The target is the sulfurtransferase complex subunit TusB, from Gammaproteobacteria.

Target sequence: MDNATLHLVQQSASASSALRDCLASCQPADPIVLMHDAVYAALYKPADNEFYALRPDLEERGLLDRIDKAIHVIDYPDLVALSDRYRHNLSWF

Starting binder: SSSLAKIIVLSPEDMSPEDAMELLIDFFEEVKKKNPELYNALKKLVEELDEKFKKGELSREDFNKILSYINIIASALPGLASAIIVIKN

The predicted pose of the binder on its target:
Amino acid sequence: MDNATLHLVQQSASASSALRDCLASCQPADPIVLMHDAVYAALYKPADNEFYALRPDLEERGLLDRIDKAIHVIDYPDLVALSDRYRHNLSWF
Amino acid sequence: SSSLAKIIVLSPEDMSPEDAMELLIDFFEEVKKKNPELYNALKKLVEELDEKFKKGELSREDFNKILSYINIIASALPGLASAIIVIKN
Repeated sequence: MDNATLHLVQQSASASSALRDCLASCQPADPIVLMHDAVYAALYKPADNEFYALRPDLEERGLLDRIDKAIHVIDYPDLVALSDRYRHNLSWF
Repeated sequence: SSSLAKIIVLSPEDMSPEDAMELLIDFFEEVKKKNPELYNALKKLVEELDEKFKKGELSREDFNKILSYINIIASALPGLASAIIVIKN
């Protein structure tokens, strides 16, 4: 089990401070999962952390072909595996 | 941060295994109709945890998984969640 924290972000930077607060709080080794409207941040990579974005949320918004190539596209089984891998999980709304 | 009212901490020190498992099942029932892809990803795992719970065989790692899966469901169903969940242990 990895001691870094998995961060789940659910809102766009325009809708809330969730992503900014996540980035201000996270450690460099902490992975960040973009969900819902937060997947708009996948159009660019806002930090050096490992970033993941959910395929269903990207597809619903028409973003799948336009995300930054360094960002990993995942499905829900991958999210479950990430959640099991990291000791701490933190959600940002 | 201004999001402090949105932060709820779930930890083994704050919940009994019974309360955590009940919450997980309630959330899982909601996901069945609202997010079938997430439901399918969690179904076998939740059933295995429920079996261990009923047999009194939940480990500390199993309890951490219950809390993590509550967090995933809460994060994936915006009409269901207004909270951040932190996993300890």

Every structure and every effect on binding here is a computational prediction, not a measurement.

## Design 1

We begin by changing the binder's asparagine 35 to glycine, serine 75 to glutamine and serine 82 to tryptophan. On the target, Asn35 hydrogen-bonds to Tyr76, Ser75 to Gln10 and Ser91, and Ser82 grazes Phe93.

Incorporating these replacements is predicted to reduce affinity sharply, so the start remains our baseline. The binder shifts, Gly35 and Trp82 make no lasting contact, and Gln75 trades those hydrogen bonds for one to the target's Leu8 backbone. Any of the three could be responsible.

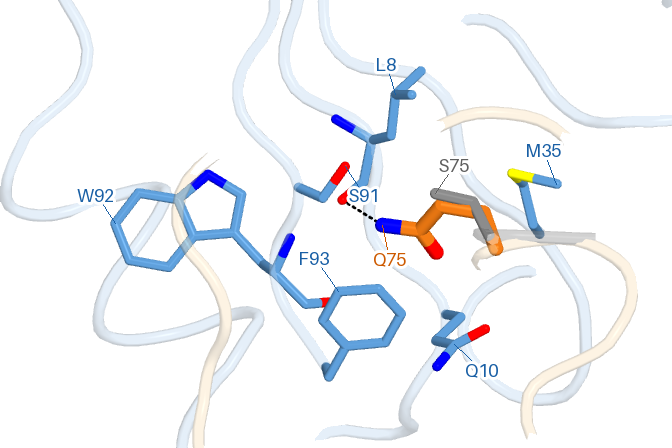
Serine 75 to glutamine near the target's Leu8, Gln10, Met35 and Ser91, with the old side chain gray, the new one orange and the target blue. Here and below, any dashes link polar atoms that lie close in one sampled model; a bond that most other predictions lack is treated as absent in the text.

## Design 2

Next comes leucine 45 to lysine, in the binder's second helix, where the leucine only brushes the target's Val80.

This replacement is predicted to favor binding and becomes the baseline. Lys45 lies against Val80 and forms a salt bridge with the target's Asp84. The binder also shifts, pairing its first strand with the backbone of the target's Ser91 and Phe93. Both effects may contribute.

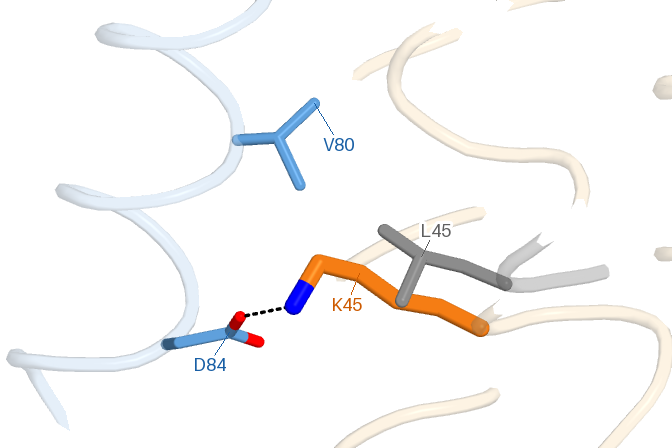
Leucine 45 to lysine, with the target's Val80 and Asp84.

## Design 3

Now we try lysine 6 to arginine, glutamate 37 to aspartate and leucine 42 to asparagine. These touch the target's Phe93 backbone, Tyr76 and Val80, respectively.

Following these replacements, the modelled complex shows badly impaired binding, and we keep the baseline. Arg6 and Asp37 retain those partners, but Asn42 hardly reaches Val80. Losing that hydrophobic contact is a plausible cause.

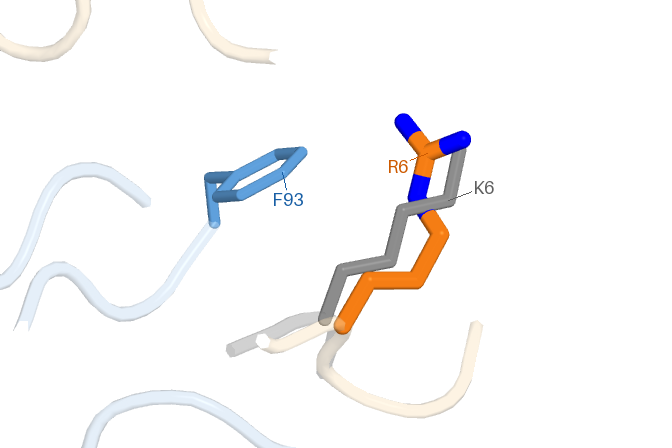
Lysine 6 to arginine, with the target's Phe93.

## Design 4

Here we change lysine 45 to glutamate, alanine 74 to isoleucine and proline 78 to glutamate. Lys45 holds the salt bridge, Ala74 skims the target's Phe93, and Pro78 rests on its His36.

This variant is expected to bind on par with the baseline, which stays. Both glutamates lose touch with the target, while Ile74 packs against Phe93 and the binder's Tyr69 and Ile72 regain Val80. The added packing may compensate, so the salt bridge appears dispensable here.

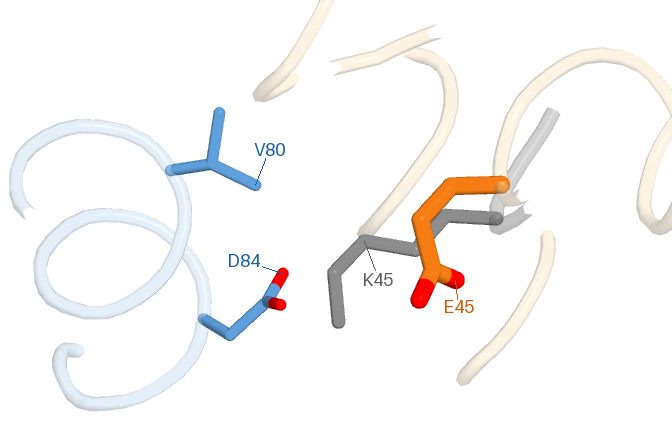
Lysine 45 to glutamate, with the target's Val80 and Asp84.

## Design 5

Near the binder's N-terminus, we take leucine 4 to phenylalanine, alanine 5 to threonine and isoleucine 7 to methionine. On the target, Leu4 grazes Ser17, Ala5 meets Ser17 and Ala18, and Ile7 touches Trp92.

Under these replacements, the predicted interface becomes neither stronger nor weaker, and the baseline holds. Thr5 adds a hydrogen bond to the target's Asp21, Met7 also reaches Leu90, and Phe4 brushes Phe93. Extra contacts need not bring a gain.

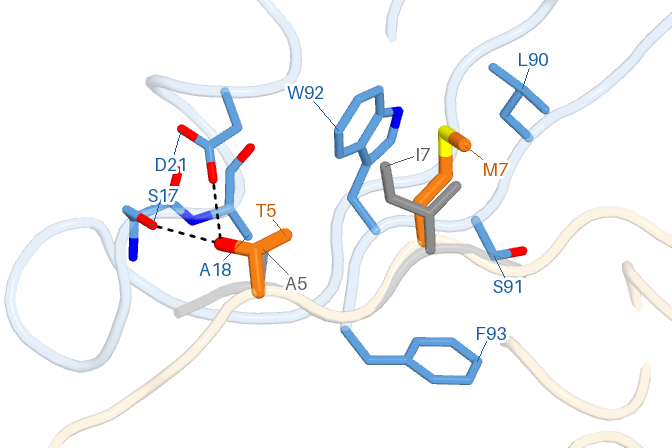
Alanine 5 to threonine and isoleucine 7 to methionine, with the target's Ser17, Ala18, Asp21, Leu90 and Trp92.

## Design 6

We try alanine 5 to leucine, leucine 38 to methionine and asparagine 71 to tyrosine. Besides Ala5's contacts, Leu38 rests on the target's Tyr76, and Asn71 hydrogen-bonds to its Asn89 and Ser91.

Incorporating these is expected to reduce affinity greatly, so none is kept. Met38 retains Tyr76, but Leu5 loses contact, Tyr71 makes no hydrogen bonds, and the strand pairing disappears. Bulk at 5 or 71 may push the strands apart.

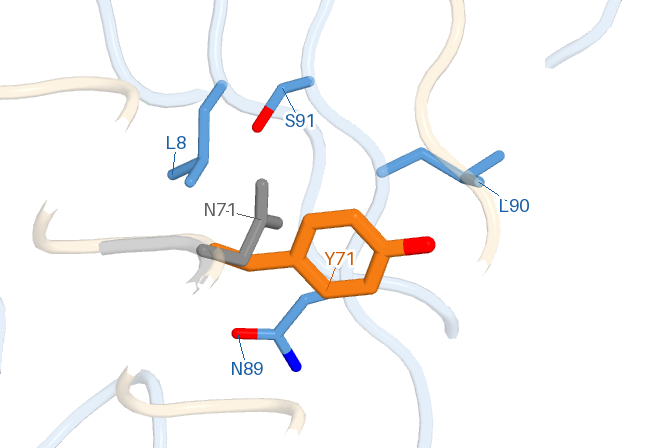
Asparagine 71 to tyrosine, with the target's Leu8, Asn89, Leu90 and Ser91.

## Design 7

Next are serine 68 to glutamine and alanine 76 to valine in the third helix, and alanine 81 to isoleucine in the fourth. On the target, Ser68 skims Ser83 and Asn89, Ala76 bonds through its backbone to His36, and Ala81 touches Phe93.

Applied to the baseline, this set favors binding in the prediction, and we carry all three forward. Gln68 hydrogen-bonds to the backbone of the target's Tyr86 and Arg87, Val76 adds packing against Tyr76, and Ile81 stays on Phe93. Longer reach and more hydrophobic surface probably help, though we cannot divide the credit.

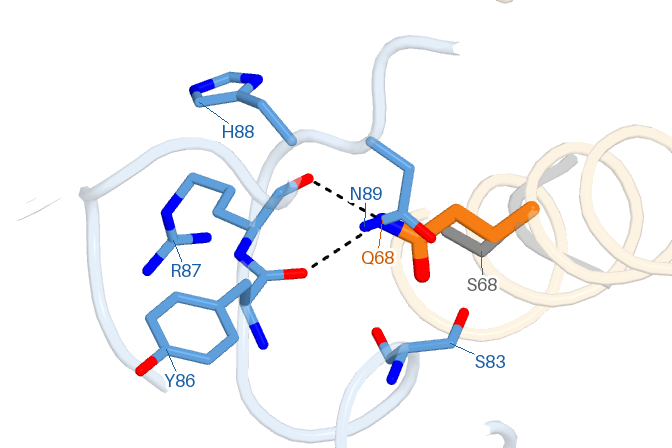
Serine 68 to glutamine, with the target's Ser83, Tyr86, Arg87 and Asn89.

## Design 8

We change isoleucine 7 to tryptophan, on the binder's strand, where it now lies against the target's Leu90 and Trp92.

The computed complex shows essentially unchanged binding, so Ile7 stays. Trp7 keeps the same partners, suggesting that this position accepts hydrophobic side chains of quite different sizes.

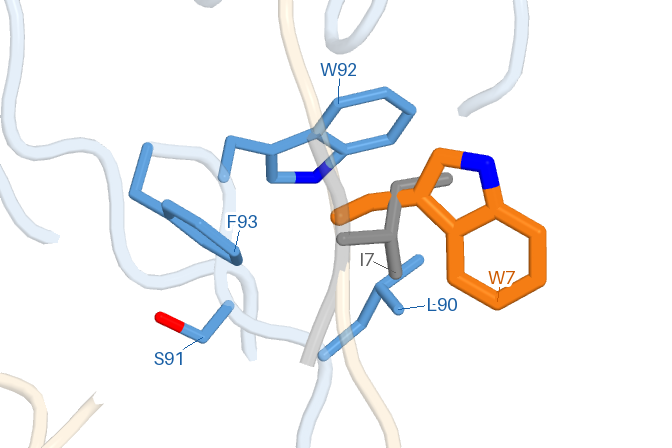
Isoleucine 7 to tryptophan, with the target's Leu90 and Trp92.

## Design 9

Now we take serine 75 to aspartate. This third-helix serine hydrogen-bonds to the target's Gln10 and Ser91 and touches Met35.

The variant is predicted to bind more weakly than the baseline, and we drop it. Asp75 keeps those contacts, but the binder's N-terminus loses its hold on the target's Ser17 and Ala18. The local contacts don't explain this, although partly burying a charge may be costly.

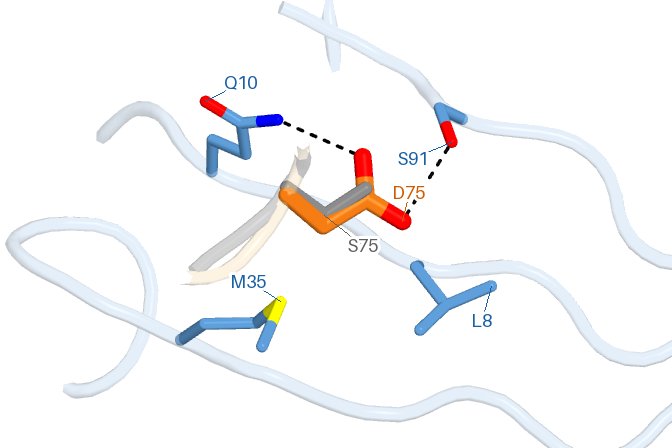
Serine 75 to aspartate, with the target's Leu8, Gln10, Met35 and Ser91.

## Design 10

We combine valine 9 to isoleucine, lysine 65 to asparagine and asparagine 71 to histidine. Val9 touches the target's Leu90, Lys65 grazes its Asp84, and Asn71 now only skims its Asn89 to Ser91 stretch.

Under these replacements, the interface is predicted to weaken, so the baseline stands. Ile9 keeps Leu90, Asn65 loses contact, and His71 gains packing and hydrogen bonding at Ser91. The contacts offer no clear explanation, but a ring at 71 again accompanies a loss.

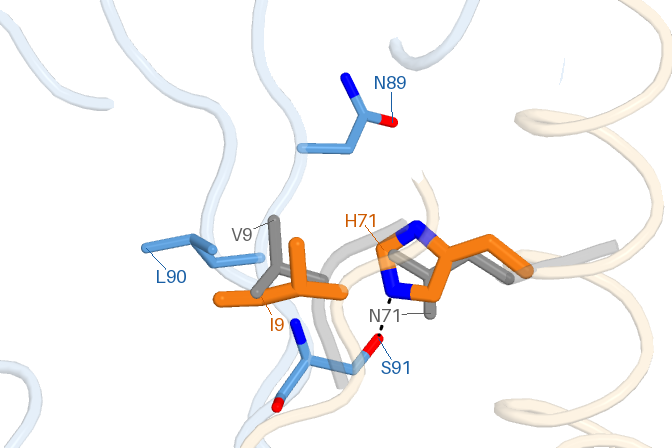
Asparagine 71 to histidine and valine 9 to isoleucine, with the target's Asn89, Leu90 and Ser91.

## Design 11

Along the second helix, we try glutamate 37 to lysine, alanine 41 to tyrosine and lysine 45 to glutamine. On the target, Glu37 touches Tyr76, Ala41 touches Pro77, and Lys45 meets Val80 and Asp84.

Incorporating these is predicted to cut affinity severely, and we keep the baseline. Tyr41 spans Pro77 and Val80, but Lys37 and Gln45 lose contact, and the binder's Tyr69 loses its hydrogen bond to Asp84. Since design 4 tolerates losing the salt bridge, that alone seems insufficient. The bulky tyrosine may also disturb the fit.

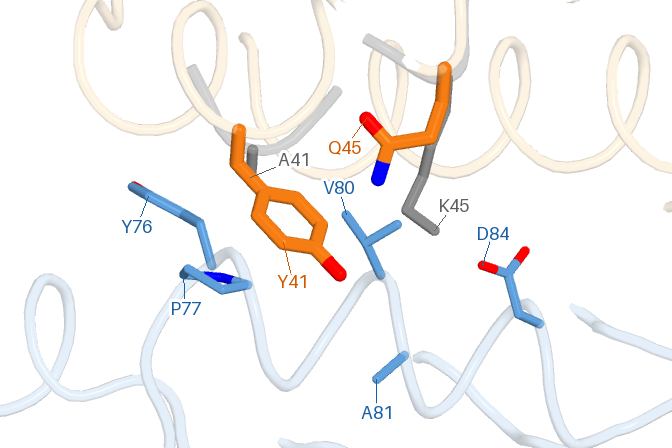
Alanine 41 to tyrosine and lysine 45 to glutamine, with the target's Tyr76, Pro77, Val80 and Asp84.

## Design 12

Next is serine 3 to leucine, in the binder's opening loop, which hydrogen-bonds to the backbone of the target's Ala15 and Ser17.

This replacement is computed to be binding-neutral, so Ser3 stays. Leu3 gives up Ala15, holds Ser17 and packs against the target's Ser16, apparently an even trade.

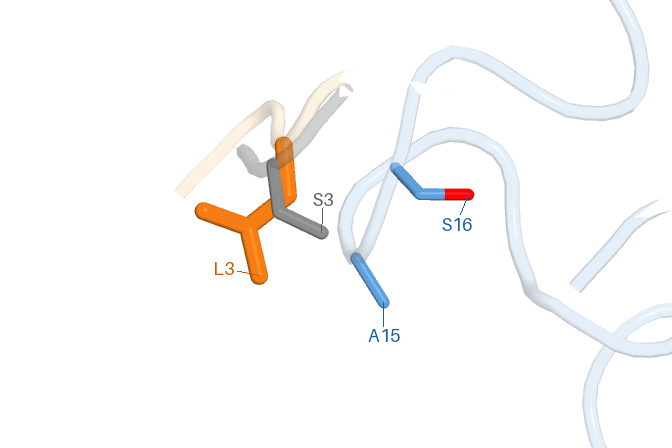
Serine 3 to leucine, with the target's Ala15 and Ser16.

## Design 13

We change serine 2 to proline, isoleucine 7 to valine and asparagine 71 to threonine. On the target, Ser2 touches Ser16, Ile7 meets Leu90 and Trp92, and Asn71 lightly contacts Asn89 to Ser91.

Following these replacements, the modelled complex shows improved binding, and this becomes the baseline. Pro2 additionally reaches the target's Ser14, Val7 keeps its partners, and Thr71 only grazes Leu8 and Ser91. The binder's Ile85 also settles against Phe93. Proline may steady the loop, and threonine may leave the target's strand more room, but neither is tested alone.

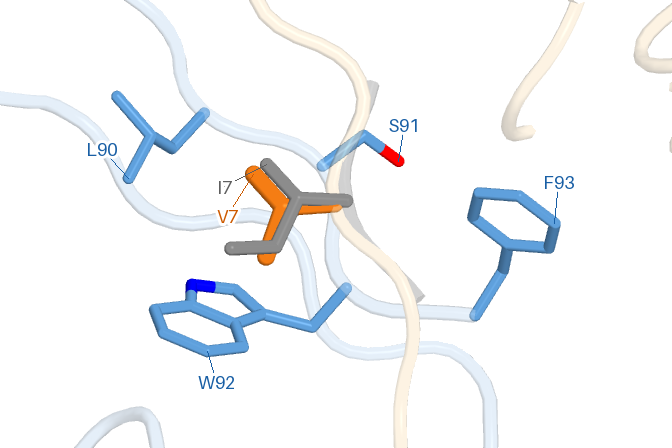
Isoleucine 7 to valine, with the target's Leu90 and Trp92.

## Design 14

Here we have serine 3 to proline, asparagine 35 to histidine and isoleucine 72 to leucine. On the target, Ser3 bonds to Ala15 and Ser17, Asn35 to Tyr76, and Ile72 packs against Leu8, Leu79 and Ser83.

This variant is expected to match the baseline, which we retain. Pro3 holds Ser17, His35 preserves the Tyr76 bond, and Leu72 exchanges Leu8 for Val80. The new residues seem to do much the same jobs.

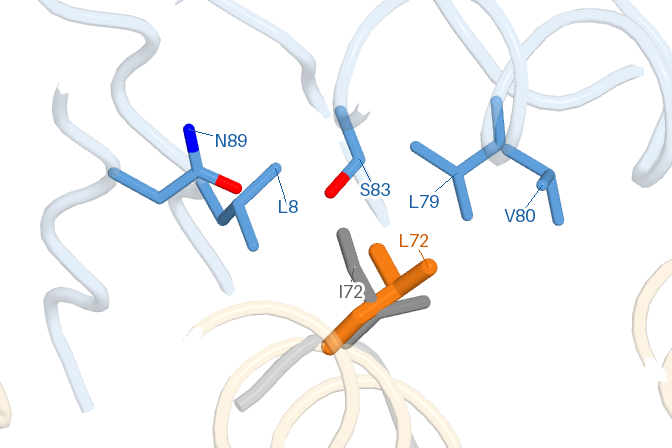
Isoleucine 72 to leucine, with the target's Leu8, Leu79, Val80 and Ser83.

## Design 15

We try valine 9 to leucine, asparagine 35 to arginine and glutamate 61 to lysine. Their present partners on the target are Leu90, Tyr76 and Met1, respectively.

Under these replacements, the predicted interface stays about as strong, and the baseline holds. Leu9 keeps Leu90, Arg35 merely brushes His36 and Tyr76, and Lys61 loses contact. The hydrogen bond from position 35 therefore looks optional.

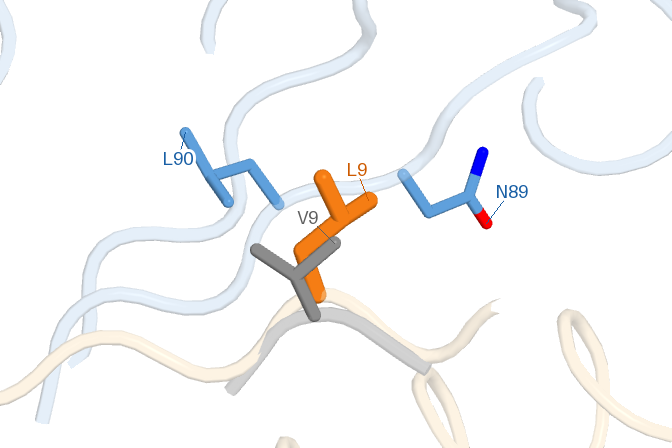
Valine 9 to leucine, with the target's Asn89 and Leu90.

## Design 16

Now come serine 1 to leucine, leucine 38 to arginine and leucine 42 to lysine. Ser1 has no lasting partner, while Leu38 and Leu42 cover the target's Tyr76 and Val80.

Incorporating these is predicted to reduce affinity drastically, so we discard them. The binder can no longer be placed reliably, leaving no contacts to read. Putting charges against this hydrophobic patch is the likely cause.

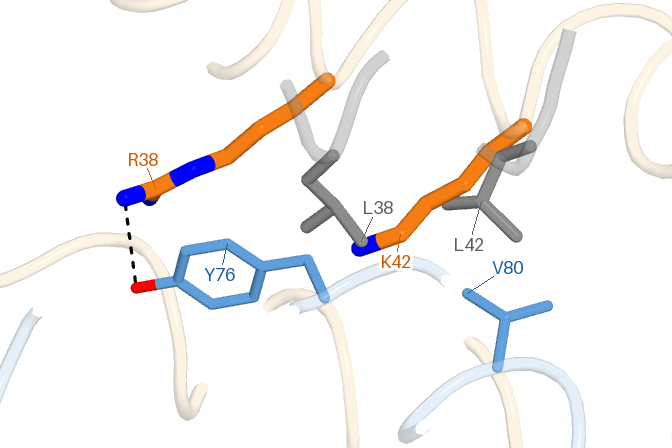
Leucine 38 to arginine and leucine 42 to lysine, with the target's Tyr76 and Val80.

## Design 17

We take arginine 60 to glutamate, at a third-helix position with no persistent target contact.

The replacement is predicted to be binding-neutral, and Arg60 stays. Glu60 makes no contact either, which probably explains why reversing the charge matters so little.

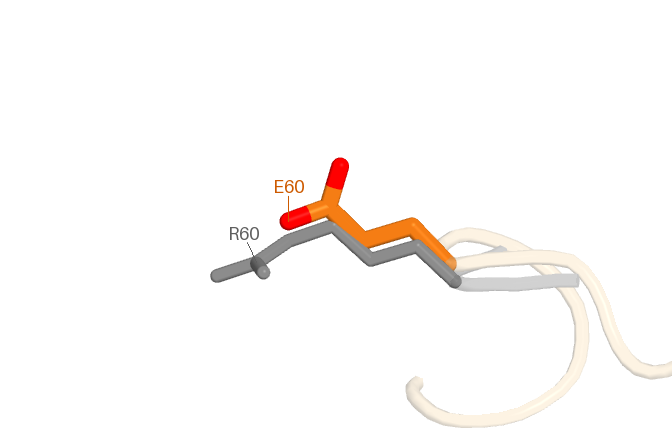
Arginine 60 to glutamate, with no target residue near enough to draw.

## What TusB asks of a binder

Design 13 is the best overall, with a confidently modelled interface and far stronger predicted binding than the start. It carries Pro2, Val7, Lys45, Gln68, Thr71, Val76 and Ile81.

Final binder: SPSLAKVIVLSPEDMSPEDAMELLIDFFEEVKKKNPELYNALKKKVEELDEKFKKGELSREDFNKILQYITIIASVLPGLISAIIVIKN

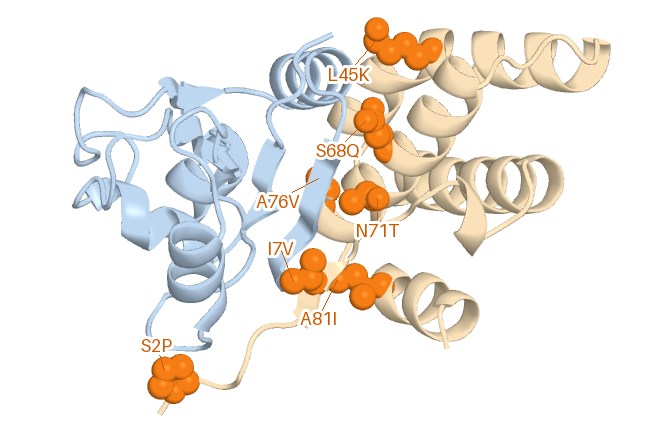
The final complex, with the target pale blue, the binder pale orange and side chains that differ from the start as orange spheres.

The predictions favor a binder strand, positions 6 to 8, paired with the target's Ser91 and Phe93, with hydrophobic residues at 7 and 9 against Leu90 and Trp92, and at 81 and 85 against Phe93. Ahead of it, Pro2 and a small residue at 5 suit the target's Ser14 to Ala18 stretch.

Against the target's Tyr76 to Asp84 helix, they favor hydrophobic binder side chains at 38, 42, 72 and 76, with alanine at 41. At the polar edge, Lys45 and Tyr69 meet the target's Asp84, though the salt bridge is not essential, and Gln68 reaches its Tyr86 and Arg87 backbone. Binder positions 3, 35 and 60 appear more forgiving.

The predictions argue against aspartate in place of the binder's Ser75. Less directly, because these come in combinations, they argue against glutamine there, charge at 38, polar residues at 42, rings at 41 or 71, and leucine at 5.